Client: The target is a DUF995 domain-containing protein: MKSSHLAVLVTILSAAFSTTQATADPKPQNAAVPAAQELANLYGGKTQIWKKCQGGVYYGPRWEAQGYCAQHPNSVGVGKWHIDGRGRVCQKMTWYHSKDGALIAKEGEEECISHLQAADGIVWRSWPKDREWWKATNSVSLEKGFKFKSKIRRLRKKLKV

The starting minibinder is: MTNDEIVDMLRDAAAGRKDVRSIADLVGLAKTQLKMMDDDDRDNIADDEGPGMSPEVRRDYEELRDIYDELSRKLQARIAAGEPADALDPQ

Consultant: The structures and binding effects discussed here are all computed, not measured.

Client: Binder N3, in helix 1, hydrogen-bonds to target W63. Could N3->D boost affinity?

Consultant: No, it likely reduces binding. D3 rests against target R62 and W63 and forms salt bridges with R62 and K80, but the hydrogen bond goes. The new charge pairs may not repay the cost of stripping water from a carboxylate. The starting design remains the incumbent.

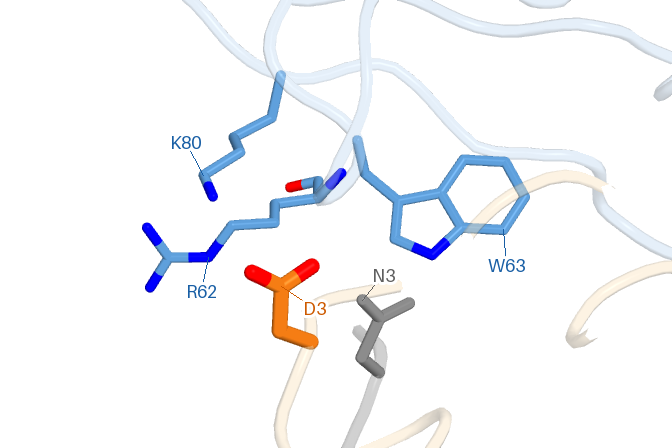
N3->D beside target R62, W63 and K80, with the old side chain gray, the new one orange and target residues blue. In every panel, a dashed line is a polar contact in that particular model; the text goes by what most predictions agree on, which may be fewer bonds.

Client: Binder Q33, in helix 2, hydrogen-bonds to the backbone of target R62 and lies against W63. Does Q33->F leave binding unchanged?

Consultant: No, predicted binding drops sharply, and the mutant has no reliable placement on the target. Phenylalanine cannot supply the amide's hydrogen bond, and its ring may be too bulky here.

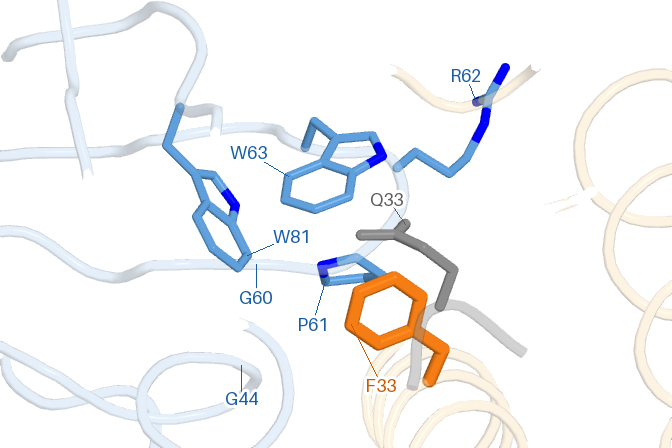
Q33->F near target P61, R62 and W63.

Client: Binder G28, in helix 2, grazes target Q37. Is the G28->T mutant likely to gain or lose affinity?

Consultant: It is likely to lose a great deal. No trustworthy complex emerges. One possibility is that the helix passes too close to the target to accommodate a branched side chain.

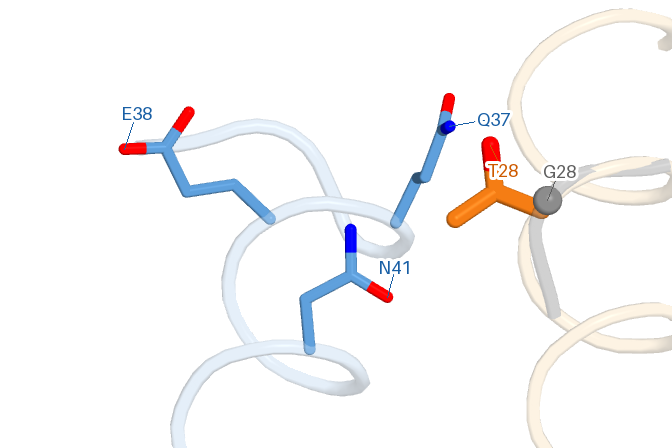
G28->T, overlaid on the incumbent's pose, near target Q37, E38 and N41.

Client: Binder A24 and D43 skim target Q37 and K149 respectively, binder M36 covers target G44, G45, G60 and P61, and binder V57 meets target R62. Do A24->T, M36->Y, D43->Y and V57->D together reduce the binder's hold?

Consultant: Yes, the predicted hold is much weaker, and the binding geometry becomes uncertain. Tyrosine may fit poorly on the glycine-rich patch, but this combination cannot single out a cause.

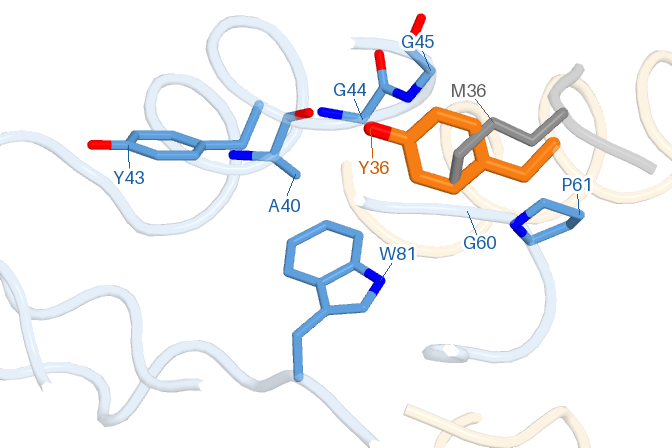
M36->Y, overlaid on the incumbent's pose, against target G44, G45, G60 and P61.

Client: Binder M1 brushes the target around W63 and H82, and binder D25 grazes target A35 and Q37. Binder L29 sits on target A36, while binder E49 pairs with target R153. Could M1->G, D25->N, L29->P and E49->L strengthen binding?

Consultant: No, they likely weaken it greatly, leaving no dependable bound arrangement. Proline may distort helix 2, and leucine cannot keep the salt bridge to target R153, though their separate effects are unknown.

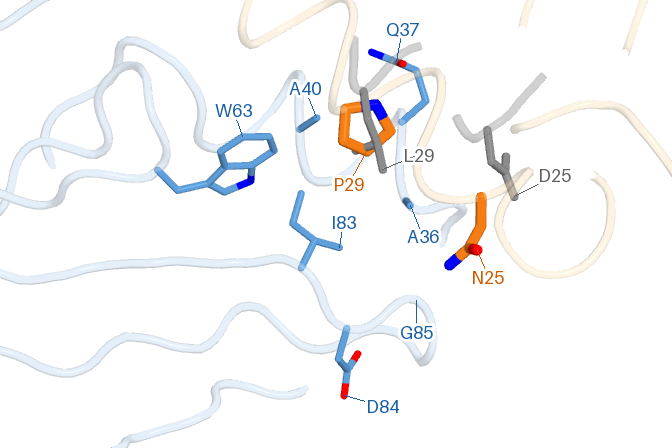
L29->P and D25->N near target A36, Q37, A40 and W63.

Client: Returning to binder M36, over target G44, G45, G60 and P61, does M36->Y alone leave binding unchanged?

Consultant: No, computed binding falls steeply, with no convincing pose, so this mutation is damaging by itself. Glycines expose the target's backbone, and flexible methionine probably follows that surface better than a rigid ring can.

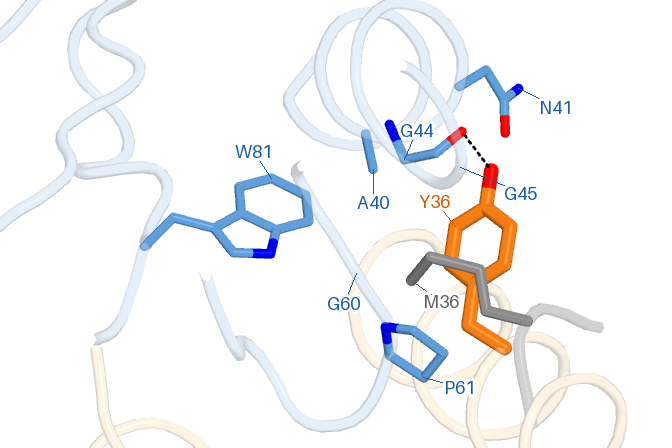
M36->Y beside target G44, G45, G60 and P61.

Client: In binder helix 2, D40 contacts target P61 and D43 just reaches target K149. In helix 3, V57 touches target R62 and D60 forms a salt bridge with it. Assess whether D40->A, D43->T, V57->I and D60->A together gain or lose affinity.

Consultant: They likely lose heavily, and the mutant cannot be placed with confidence. Removing three acidic side chains plausibly spoils the match to this basic part of the target, but no mutation is isolated.

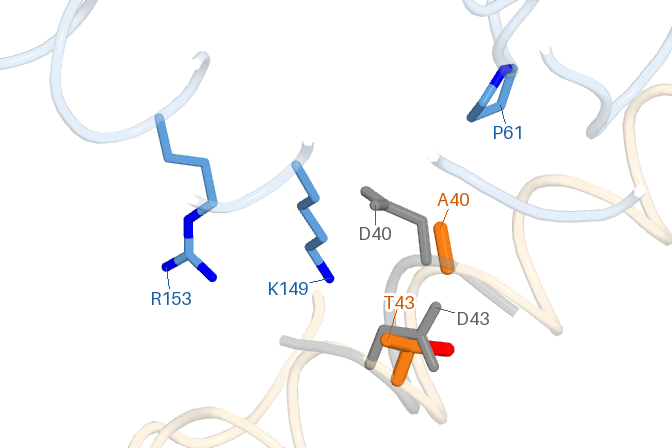
D40->A and D43->T near target P61, K149 and R153.

Client: Does D40->E, at the binder position resting on target P61, loosen the hold?

Consultant: No, the predicted hold becomes much firmer, and this mutant is the new incumbent. E40 still touches target P61 and adds a salt bridge to R62, which its extra methylene probably helps it reach. Binder Q33 also meets target P61, while binder M37, E56 and V57 lose contacts with target R62. The gain may therefore reflect a wider rearrangement.

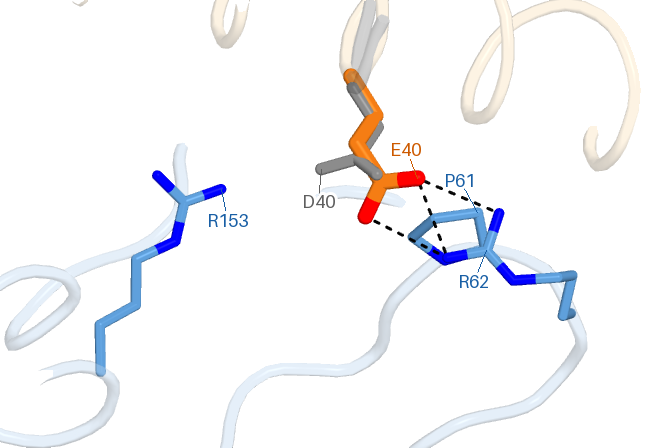
D40->E with target P61, R62 and R153.

Client: With E40 in place, binder N3 still hydrogen-bonds to target W63. Could N3->L improve affinity?

Consultant: No, it likely cuts affinity severely. Binder L3 and M37 now lean on target R62, and the hydrogen bond is gone. A purely hydrocarbon side chain may be a poor match for this charged edge of the site.

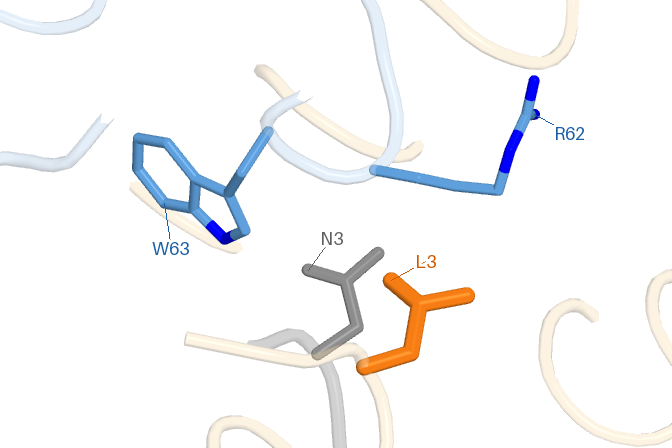
N3->L beside target R62 and W63.

Client: Binder T2, in the N-terminal loop, makes only glancing contact with target W63. Does T2->I leave binding as it is?

Consultant: No, modelled binding goes far down. I2 lies against target R62, W63 and K80, while binder N3 loses its hydrogen bond to W63. The terminus may be shifting unfavorably, though the contacts do not fully explain so large a loss.

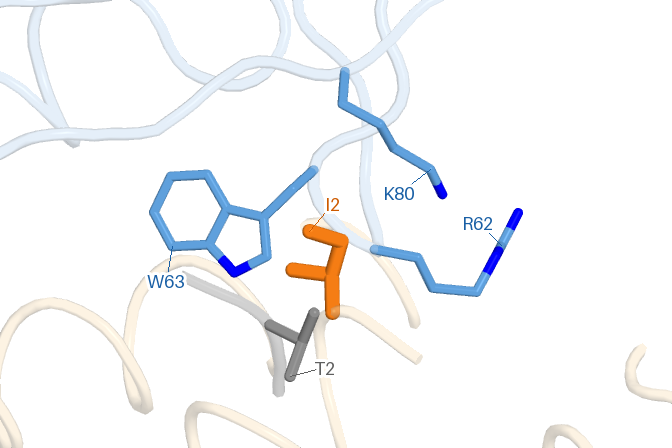
T2->I with target R62, W63 and K80.

Client: Binder M1 lightly touches target W63 and H82. Should M1->F gain or lose affinity?

Consultant: It is likely to lose affinity. F1 makes a hydrogen bond to target W63 through its backbone, which offers no obvious reason for the decline. The incumbent keeps its methionine.

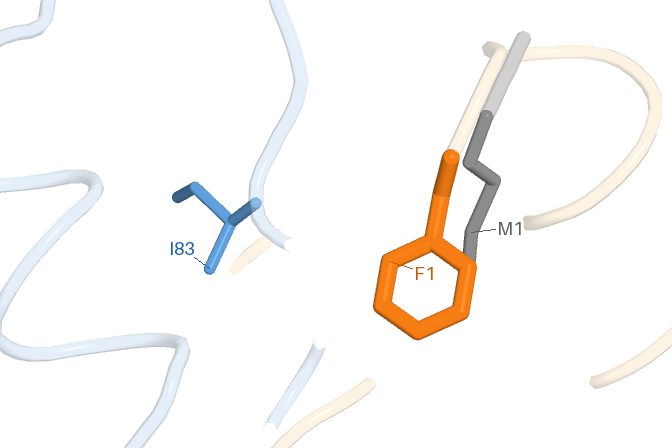
M1->F near target I83.

Client: Binder I6, in helix 1, rests on target W63. Does I6->F reduce the hold?

Consultant: No, the hold is predicted to tighten, so F6 joins E40 in the incumbent. F6 stays on target W63, where an aromatic ring may suit the indole better. Binder M1 now settles against target W63 and H82 and makes a backbone-to-backbone hydrogen bond with W81. The gain comes despite binder N3 losing its hydrogen bond, Q33 its contact with target P61 and E40 its salt bridge, so none of these appears essential.

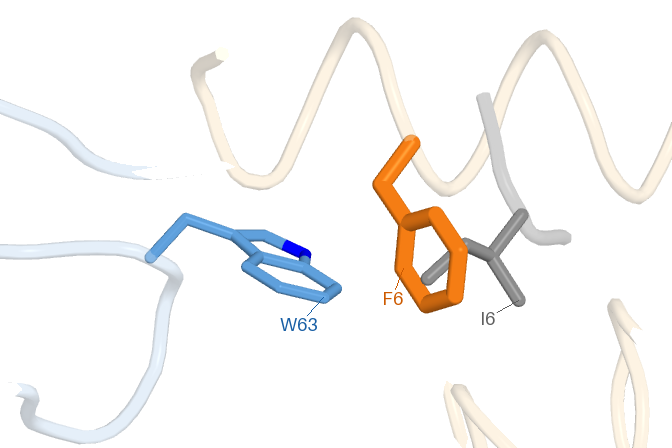
I6->F against target W63.

Client: Binder M1 now contacts target W63, W81 and H82, and binder T2 skims target R62, W63 and K80. Binder F6 and E40 rest on target W63 and P61 respectively. Could M1->I, T2->Y, F6->E and E40->F boost binding?

Consultant: No, they likely reduce it drastically, and no credible complex results. Putting a charge where phenylalanine meets tryptophan is a plausible cost, but any of the four could contribute.

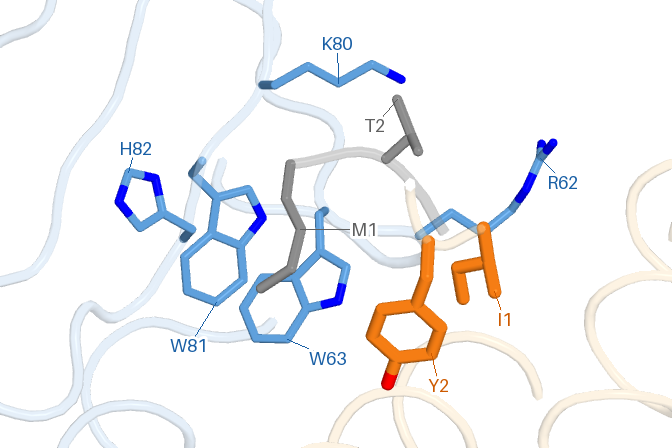
M1->I and T2->Y, overlaid on the incumbent's pose, near target R62, W63, K80, W81 and H82.

Client: Binder Q33 hydrogen-bonds to the target backbone at R62 and W63, while binder F6, G28 and E40 adjoin target W63, Q37 and P61 respectively. Do F6->M, G28->K, Q33->R and E40->D leave binding unchanged?

Consultant: No, expected binding is far lower, and the pose is unresolved. The earlier single mutants at binder positions 28 and 33 make those sites suspects, and added positive charge may be unwelcome near target R62.

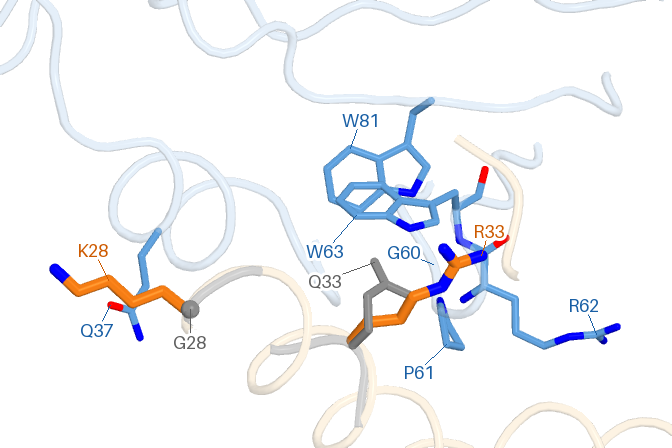
Q33->R and G28->K, overlaid on the incumbent's pose, near target Q37, P61, R62 and W63.

Client: Binder N3 now leans on target R62, and binder E49, in a loop, pairs with target R153. Binder D19 and Y68 have no lasting target contact. Assess the mutant with N3->H, D19->T, E49->D and Y68->F for gain or loss.

Consultant: Likely neither: predicted affinity holds, and the incumbent stays. H3 still touches target R62 and D49 keeps the salt bridge to target R153, although binder E56 lacks its bridge to R62. The replacements probably preserve enough of the original chemistry.

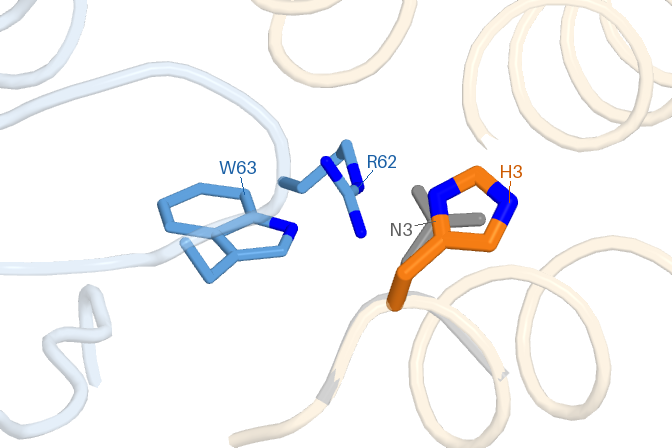
N3->H beside target R62 and W63.

Client: Binder L29 contacts target A36 and W63, binder E40 meets target P61, and binder D41 and I67 make no consistent contact. Do L29->V, E40->D, D41->A and I67->A weaken the hold?

Consultant: No, the predicted hold is firmer, and all four mutations enter the incumbent. V29 nestles among target A36, Q37, A40 and W63. Binder D25 now touches target A35 and hydrogen-bonds to the backbone of A36 and Q37. The shorter valine may let helix 2 seat more closely, though it cannot take sole credit. Binder D40 stays on target P61, so glutamate appears dispensable in this setting.

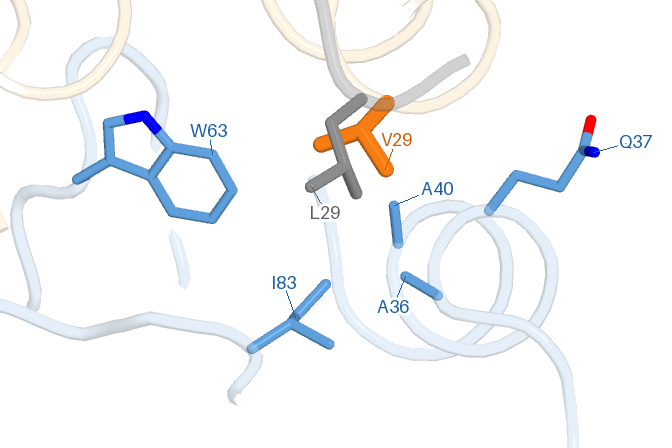
L29->V among target A36, Q37, A40 and W63.

Client: Binder F6 lies against target W63. Could F6->W raise affinity?

Consultant: No, it likely lowers it. W6 still contacts target W63, so the cause is unclear, but the larger ring may fit less neatly.

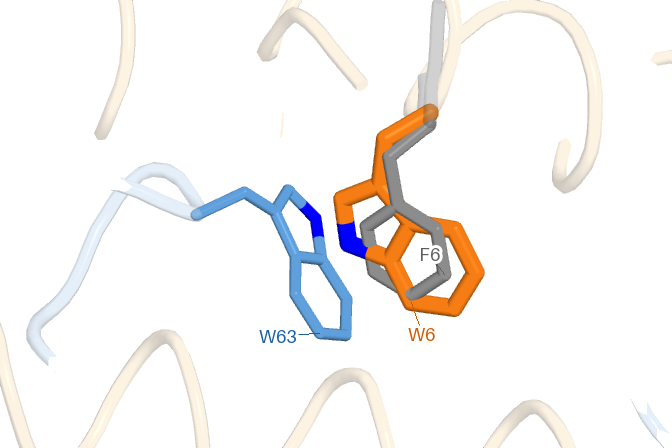
F6->W against target W63.

Client: Which design is best overall?

Consultant: The incumbent carrying I6->F, L29->V, D41->A and I67->A, with position 40 back to aspartate. It is predicted to bind far better than the start, with a confidently modelled interface.

Its sequence is: MTNDEFVDMLRDAAAGRKDVRSIADLVGVAKTQLKMMDDDARDNIADDEGPGMSPEVRRDYEELRDAYDELSRKLQARIAAGEPADALDPQ

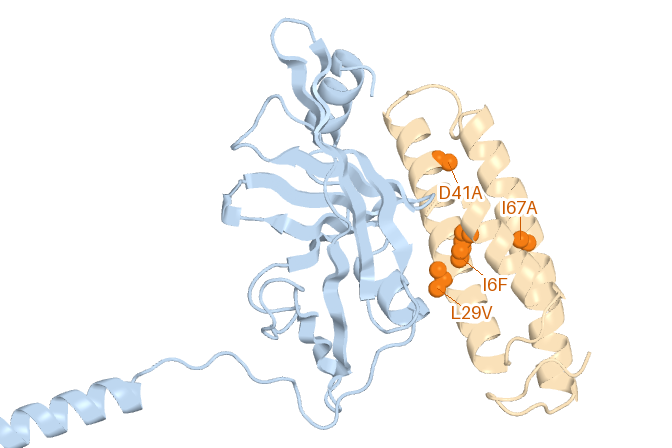
The final complex, with the target pale blue, the binder pale orange and side chains that differ from the start as orange spheres.

Client: What does this target want from a binder?

Consultant: The predictions favor a closely seated helix 2. That means glycine at binder position 28, a compact hydrophobic residue at 29 and flexible methionine at 36 over the target's glycine-rich patch. Polar side chains supply the hydrogen bonds: binder D25 to the target backbone at A36 and Q37, T32 to target N41, and Q33 to the backbone of target R62.

Around target W63, they favor phenylalanine over isoleucine or tryptophan at binder position 6, with methionine at 1, threonine at 2 and a neutral polar residue at 3. Acidic side chains complement the basic residues nearby: binder D47 pairs with target K149, E49 with target R153, and E56 and D60 with target R62. Binder position 40 takes either acid against target P61, depending on the rest of the design.

The predictions argue against aromatic rings at binder positions 33 and 36, threonine at 28, extra hydrophobic bulk at the N-terminus and aspartate at 3. Proline in helix 2 and removal of several interface acids also look risky, though that evidence comes only from combined mutations.